# Editing a nanobody against a Deinococcus AbiEi antitoxin

The target is an AbiEi antitoxin from Deinococcus, a transcriptional regulator of a type IV toxin-antitoxin system.

Target sequence: MSRSPLPVSQERTRLLFETADQQSGYFTARQAEHAGYSRRLHTHYVGIGAWRRTASGVYRLRDYPWSEDEQFVQLSLWSRDAHDEPQAVVSHDTALRLHDLSDIDSARIHLTIPSTFRKIAPQGVVLHKGKVSPRDRQLRAGYTVTTPARTLVDAAKSPLSPEHLNSAVREAITRGLVRTRTLLQAVEELPPEAASRLIAALTHMPPAEVA

Starting nanobody, numbered sequentially along the chain: QVQLVESGGGLVQAGGSLRLSCAASGNISNAYPIGWYRQTPGSQRELVATILFFNGRPAGNTNYVDSVKGRFTISGDNAKNTVYLQMSSLKPEDTAVYYCNLRMVDEETDGVYGYWGQGTQVTVSS

The predicted pose of the binder on its target:
Amino acid sequence: MSRSPLPVSQERTRLLFETADQQSGYFTARQAEHAGYSRRLHTHYVGIGAWRRTASGVYRLRDYPWSEDEQFVQLSLWSRDAHDEPQAVVSHDTALRLHDLSDIDSARIHLTIPSTFRKIAPQGVVLHKGKVSPRDRQLRAGYTVTTPARTLVDAAKSPLSPEHLNSAVREAITRGLVRTRTLLQAVEELPPEAASRLIAALTHMPPAEVA
Amino acid sequence: QVQLVESGGGLVQAGGSLRLSCAASGNISNAYPIGWYRQTPGSQRELVATILFFNGRPAGNTNYVDSVKGRFTISGDNAKNTVYLQMSSLKPEDTAVYYCNLRMVDEETDGVYGYWGQGTQVTVSS
Repeated sequence: MSRSPLPVSQERTRLLFETADQQSGYFTARQAEHAGYSRRLHTHYVGIGAWRRTASGVYRLRDYPWSEDEQFVQLSLWSRDAHDEPQAVVSHDTALRLHDLSDIDSARIHLTIPSTFRKIAPQGVVLHKGKVSPRDRQLRAGYTVTTPARTLVDAAKSPLSPEHLNSAVREAITRGLVRTRTLLQAVEELPPEAASRLIAALTHMPPAEVA
Repeated sequence: QVQLVESGGGLVQAGGSLRLSCAASGNISNAYPIGWYRQTPGSQRELVATILFFNGRPAGNTNYVDSVKGRFTISGDNAKNTVYLQMSSLKPEDTAVYYCNLRMVDEETDGVYGYWGQGTQVTVSS
């Protein structure tokens, strides 16, 4: 089934919406250019109010519906490098909440960034330096979050109380978000204290029936 | 299937030492953790010490309840499929039935199954 070609203006509007829809209504100047919007058009669309500029080189479609995750999208785009690639991954306490593994209400947002990252954190943001490989992150609508497994590993290295860590581990395994074996493999690479905390959390899980 | 055989319990004077052994039959390469628990009459079973068998060998990852740290040492011998609890500086409050426990992960289901020995009595006299 073929589609009729769209006029140039309709085609770029469609392409921009497709990009913005994947990022909660947000997009970068470079993404707009790839969709066919010259830099002059960026100024035009902000001027007529169709786009809202939220930061340098970052825009939002004015009429896109609000979502509760917009703050993470903004932080992801804030974190991008010279190649327009976001550098921050939502992690630690914030990731625990996003995975429904904690009900701790933290006023601060936790992000993990590479050791070379140099931008100053916005108010209310905690930056953790560390490497997060692609296999340790999950895509959401315009940002990434550490996988449940990596989130629990990070939590074991953090001051999180034993009670909260135990509950998070139990919940993650019970819901099938992480395999027990995956956490056991992670123990090998952890500092002794964090490894001990993760083993203790796994030991608090009730075993299945005795064979 | 796994069978656990405990040994090494007995009567000892306060300040003395005992070495408990837990010999496992069967394949325990997927076990986590292997450990010792103890129970006194009228109380719930208390964790004493655990050690992780990892890739068929004892790992350096051990865990102890605070009341035994510095006095008890858990170790393993891969060649004998055996875990030991070396107990030193024993106190009357260490008197209990000591149970060996291991947990196994089913690779297909990720289910965790626990196995217990029958227990060995440790009695510490003053």

All structures and outcomes here are computed predictions, and none has been measured.

## The CDR loops

The first mutant carries D110H, which replaces an acidic side chain in the binder's CDR3 with an imidazole ring. The starting design, our first incumbent, has no reliably modelled pose, so D110 has no known partners. Computed binding goes down. The mutant cannot be placed with confidence either, leaving no contacts to explain the drop.

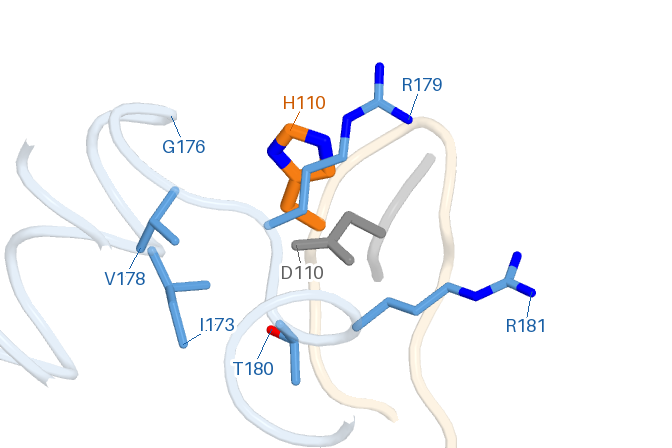
D110H near target V178, R179, T180 and R181, with the old side chain in gray, the new one in orange and target residues in blue. Here and below, any dashes link polar atoms that lie close in one sampled model; the discussion ignores those that don't recur across predictions.

Y32I exchanges an aromatic residue in CDR1, also without assignable partners, for a branched aliphatic one. This mutant is inferior by the score. Its position on the target remains uncertain, and the edit is dropped.

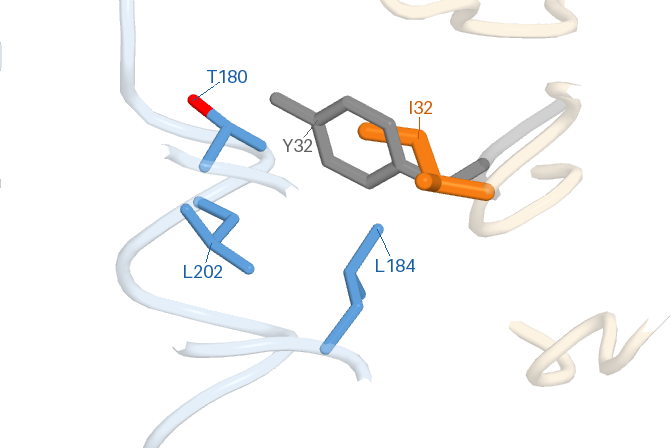
Y32I with target T180, L184 and L202.

Next door, P33Q replaces a rigid proline, whose contacts are likewise unknown, with a flexible polar residue. Predicted affinity is essentially unchanged. No clear pose emerges, so the starting design stays.

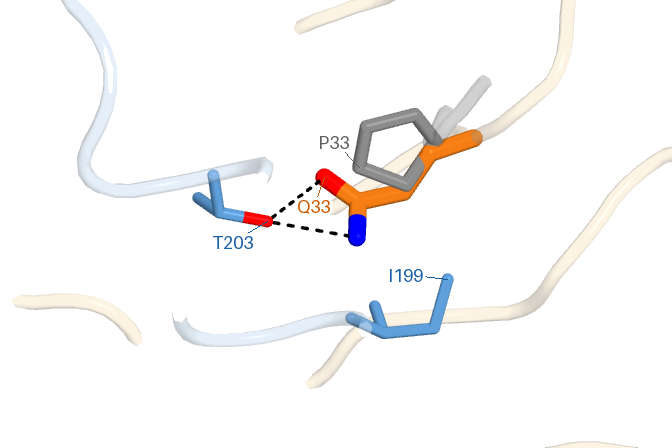
P33Q with target I199 and T203.

In CDR2, F54E puts a negative charge in place of a phenyl ring that has no established partner. Predicted affinity falls. Losing a hydrophobic surface could be costly, but without a dependable pose this is only conjecture.

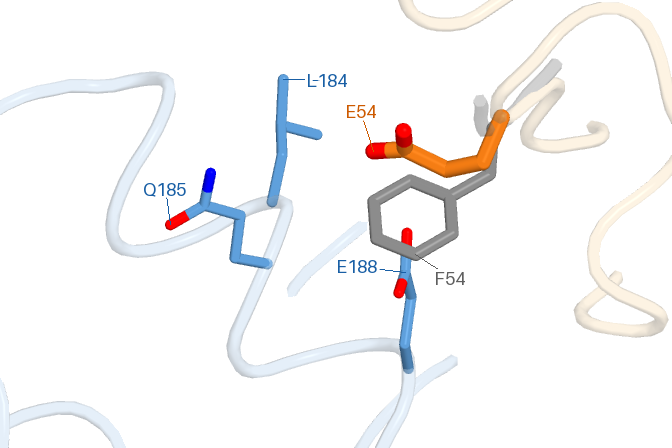
F54E with target L184, Q185 and E188.

D110N returns to the CDR3 aspartate, keeping its shape while removing its charge. Computed binding goes down, and the complex is still poorly defined. On its own, the amide brings no benefit.

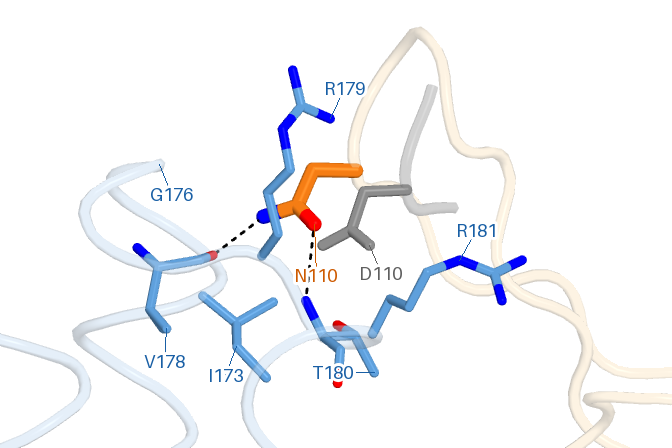
D110N with target V178, R179, T180 and R181.

D106N applies the same exchange to another CDR3 aspartate with no assignable contacts. The mutant is inferior to the starting design by the score. It too lacks a trustworthy pose from which to read a cause.

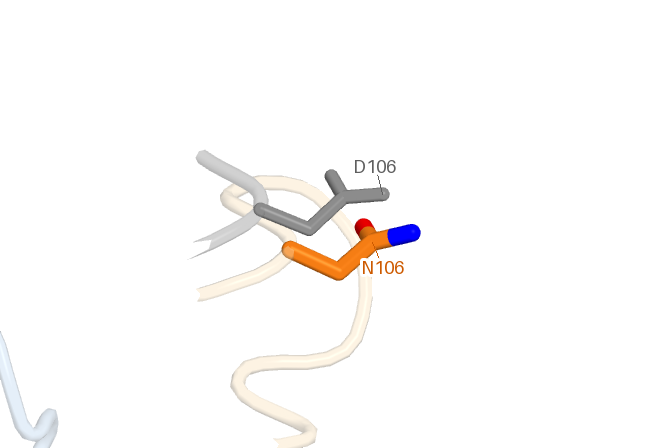
D106N, with no target residue close enough to be drawn.

The next mutant combines three CDR3 edits, D106S, D110N and Y113L, removing two negative charges and shrinking an aromatic side chain. None of the old residues has a known partner. Predicted affinity rises sharply, and this mutant becomes the incumbent.

A pose can now be read. Binder N110 hydrogen-bonds to target T180, including its backbone, while S106 grazes the same threonine. L113 lightly brushes P207, A208 and V210 in the target's C-terminal tail. Removing acidic groups may help CDR3 settle here, but no single edit can take the credit. D110N was unfavorable alone, so any benefit from it appears to depend on the accompanying edits.

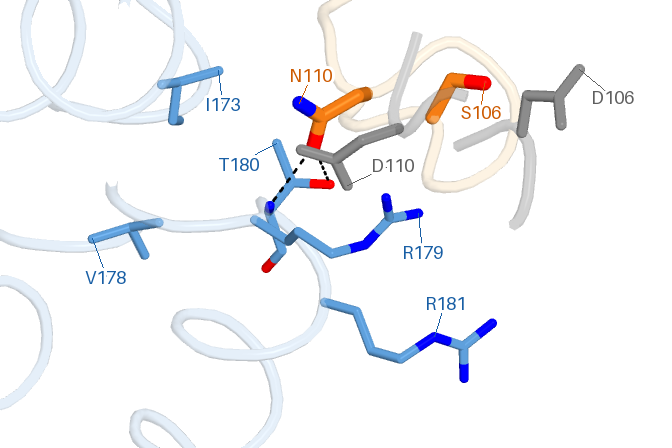
D110N and D106S with target V178, R179, T180 and R181.

## CDR1 and CDR3 beside the target's tail

P33S, V112N and G114E are made together. In the incumbent, P33 rests against target T203. V112 lies against T203, M205 and P207, and its backbone hydrogen-bonds to that of A208. G114 pairs its backbone with those of A208 and V210.

Computed binding goes down steeply, and the pose becomes uncertain again. The edits make two nonpolar contact residues polar and add a charged side chain where the main chains meet. Any of these could be responsible, and all three are discarded.

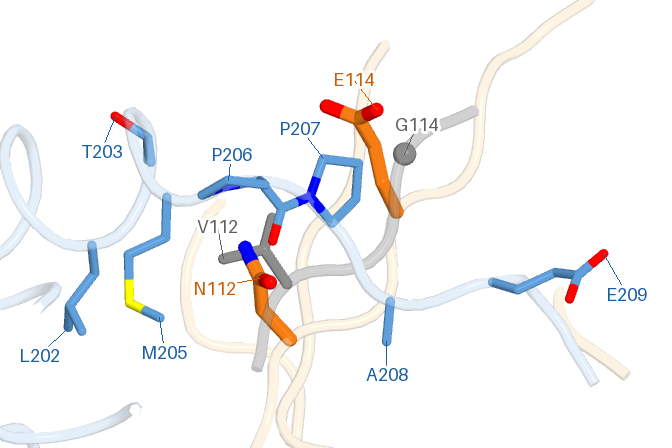
V112N and G114E with target T203, M205, P207 and A208.

## CDR2 and CDR3 on the target's helices

L52Q gives CDR2 an amide in place of a leucine that lies against target S196 and I199, both in a helix. The mutant is superior by the score and takes over as the incumbent.

Q52 keeps the contact with I199 and adds hydrogen bonds to S196 and to the backbones of S196 and A200. Elsewhere, binder R103 gains packing against target T203. Glutamine probably suits this partly polar surface because its methylene groups can cover the isoleucine while its tip reaches polar groups that leucine cannot satisfy.

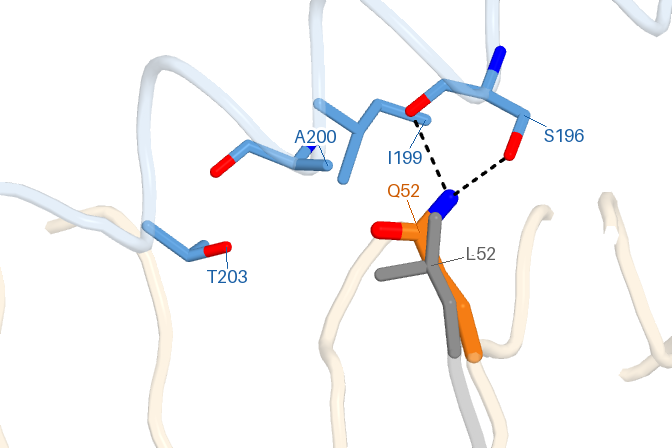
L52Q with target S196, I199, A200 and T203.

R103W alters a CDR3 arginine that hydrogen-bonds to the backbone of target T203 and leans on T203 and P207. Predicted affinity falls a long way. The binder adopts a different pose, in which W103 touches I199 and T203 but has neither the hydrogen bond nor the P207 contact. The rigid indole apparently cannot stand in for arginine's long, flexible hydrogen-bond donor, and R103 is retained.

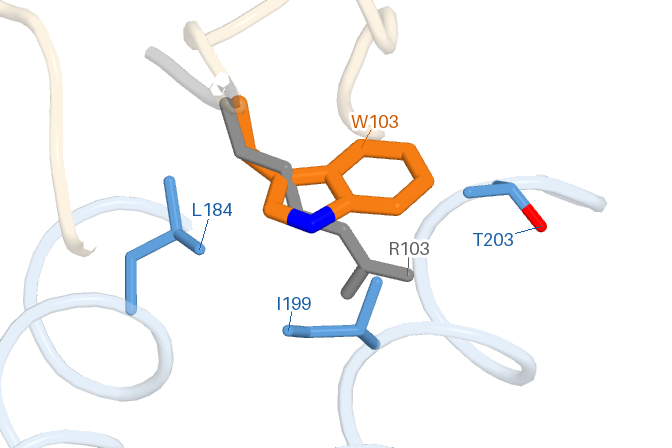
R103W with target L184, I199 and T203, the incumbent laid onto the mutant's pose.

N110L swaps an amide for a hydrocarbon of similar size. Binder N110 sits against target R179 and hydrogen-bonds to T180, backbone included, where a loop enters a helix. By the score this mutant is far inferior, and it has no dependable pose. Leucine's side chain cannot form hydrogen bonds, which suggests that the incumbent relies on the amide's polar contacts here.

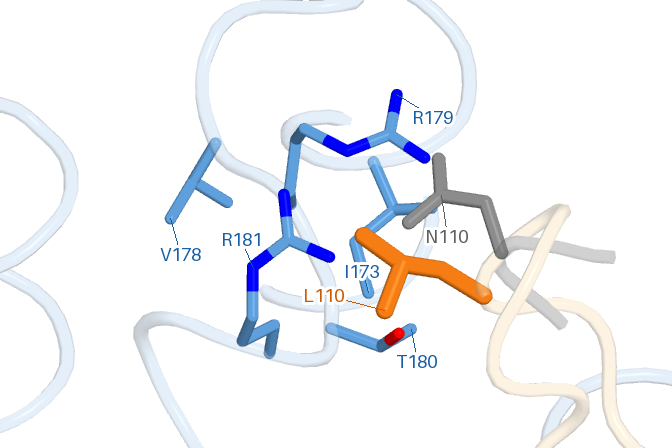
N110L with target V178, R179 and T180, the mutant laid onto the incumbent's pose.

## CDR1 and CDR3 between tail and helix

L113N makes the opposite exchange, at a binder leucine that rests on target V210. Computed binding goes down markedly, so the leucine stays. N113 still touches V210, and Q52 and F54 even gain contacts with target A200 and A195. The contacts alone therefore do not explain the loss. One possibility is that an amide pays to shed its water beside valine and gets no hydrogen bond in return.

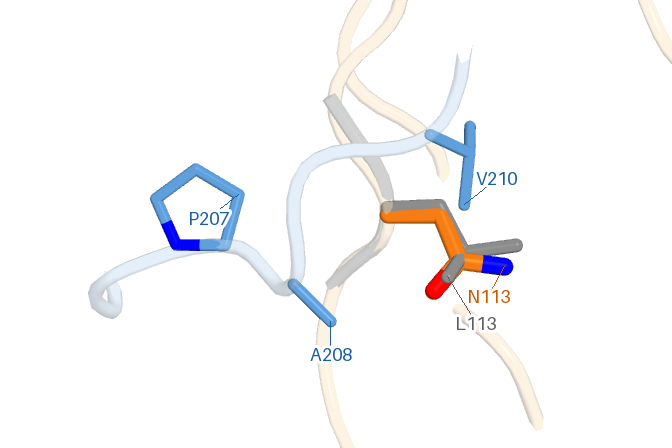
L113N with target P207, A208 and V210.

Y32I is now tried in the current incumbent, where Y32 makes no persistent contact with the target. Predicted affinity rises, and the edit is carried forward.

I32 nestles against target I199, L202 and T203, a largely nonpolar helical patch that plausibly fits a compact aliphatic group better than a long phenol. Its neighbors adjust as well. Binder N30 gains contact with L184, Q52 with S196 and F54 with A195, while A31 leaves I199, F54 leaves E188 and R103 loses its packing on T203. The same edit was unfavorable in the starting design, so it probably pays only once other residues hold CDR1 over this patch.

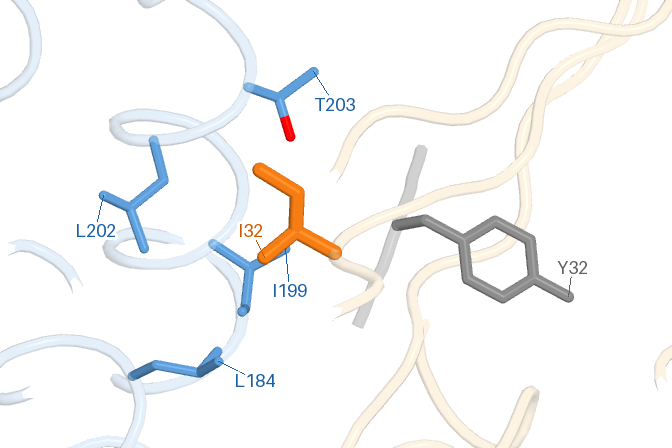
Y32I with target L184, I199, L202 and T203.

## The base of CDR3

M104A trims a binder methionine that has no lasting contact with the target. Computed binding goes down substantially, and the edit is rejected. A104 has no such contact either, so the interface offers no direct explanation. The methionine may support the shape of CDR3 from within the nanobody.

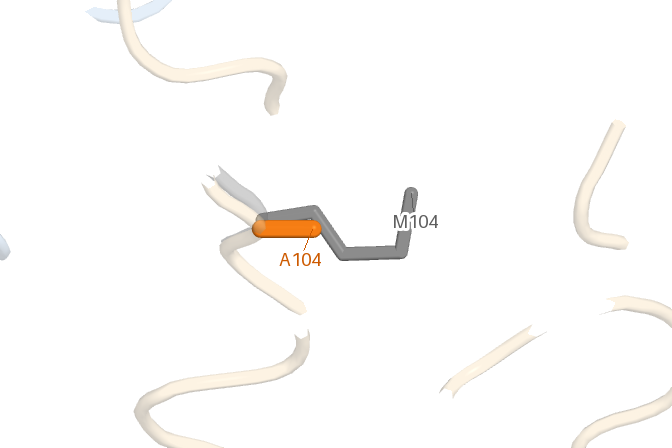
M104A, with no target residue close enough to be drawn.

N101I replaces an asparagine at the foot of CDR3 that only skims target E209. The mutant is much inferior by the score, and N101 stays. I101 makes no consistent contact with the target. Losing so faint a touch hardly accounts for the result, and the branched, nonpolar side chain may instead disturb the base of the loop.

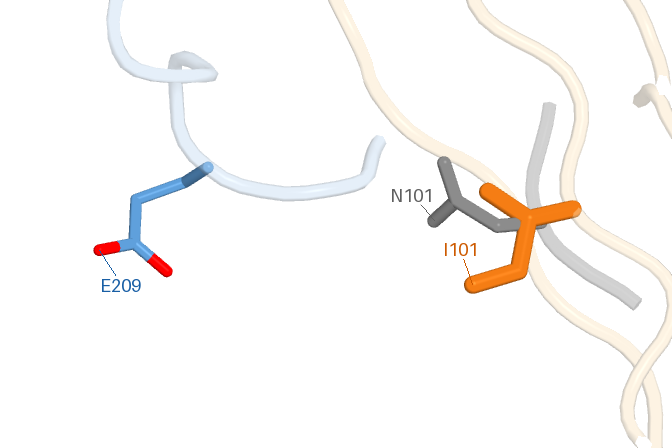
N101I with target E209.

Y115F removes the hydroxyl from a binder tyrosine that lies against target V210. Predicted affinity holds about level. F115 keeps the same contact, suggesting that the ring does the work and the hydroxyl adds little. With no clear gain, the incumbent keeps its tyrosine.

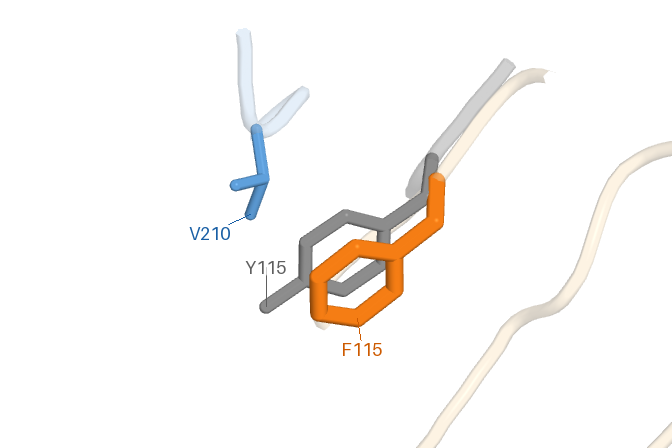
Y115F with target V210.

G114I adds a branched side chain to the binder glycine whose backbone hydrogen-bonds to those of target A208 and V210. Computed binding goes down heavily, and the model no longer settles on a pose. Glycine probably permits a close approach or a backbone conformation that isoleucine cannot. This fits the earlier loss with the mutant containing G114E, although only G114I isolates the position.

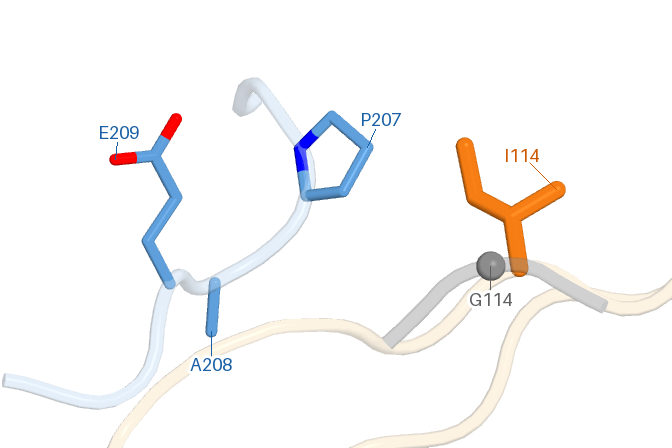
G114I with target P207, A208 and E209.

## What the target wants from a binder

The best design overall carries Y32I, L52Q, D106S, D110N and Y113L. Its predicted affinity is far above that of the starting design, although its interface is modelled with only moderate confidence.

Final sequence: QVQLVESGGGLVQAGGSLRLSCAASGNISNAIPIGWYRQTPGSQRELVATIQFFNGRPAGNTNYVDSVKGRFTISGDNAKNTVYLQMSSLKPEDTAVYYCNLRMVSEETNGVLGYWGQGTQVTVSS

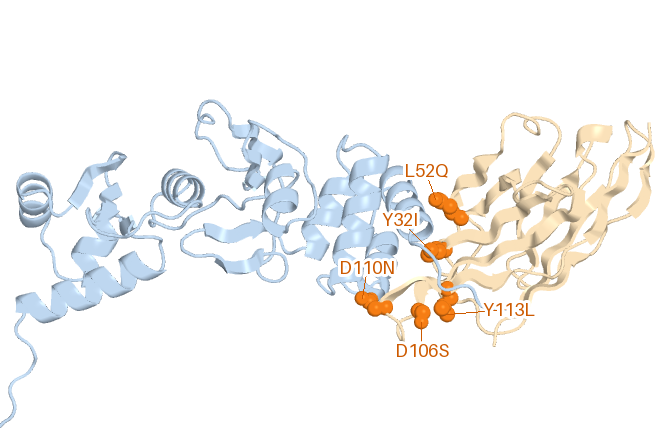
The final complex, with the target in pale blue, the binder in pale orange and the side chains that differ from the start as orange spheres.

Along the target's tail, the predictions favor backbone pairing flanked by nonpolar side chains. Binder V112 and G114 hydrogen-bond to the main chain at A208 and V210, and position 114 is best left as glycine. V112 also covers M205 and P207, while leucine at 113 and either tyrosine or phenylalanine at 115 cover V210. Framework W116 adds a hydrogen bond to E209, though its role is untested.

On the helix spanning target A195 to T203, they favor a mixture of packing and hydrogen bonds. Isoleucine at binder position 32 fits against I199, L202 and T203, with P33 and F54 packing nearby. Glutamine at 52 engages S196, as does framework N61, and arginine at 103 reaches the backbone of T203. Around target V178 to T180, the preferred partner is a small neutral amide, N110, which in the final model bonds to both of those residues.

The predictions argue against tryptophan at binder position 103, leucine at 110, asparagine at 113 and bulk at 114. They also favor keeping N101 and M104, which scarcely meet the target, if at all. These preferences depend on context, since both Y32I and D110N lower computed binding when made alone in the starting sequence, yet both belong to the best design.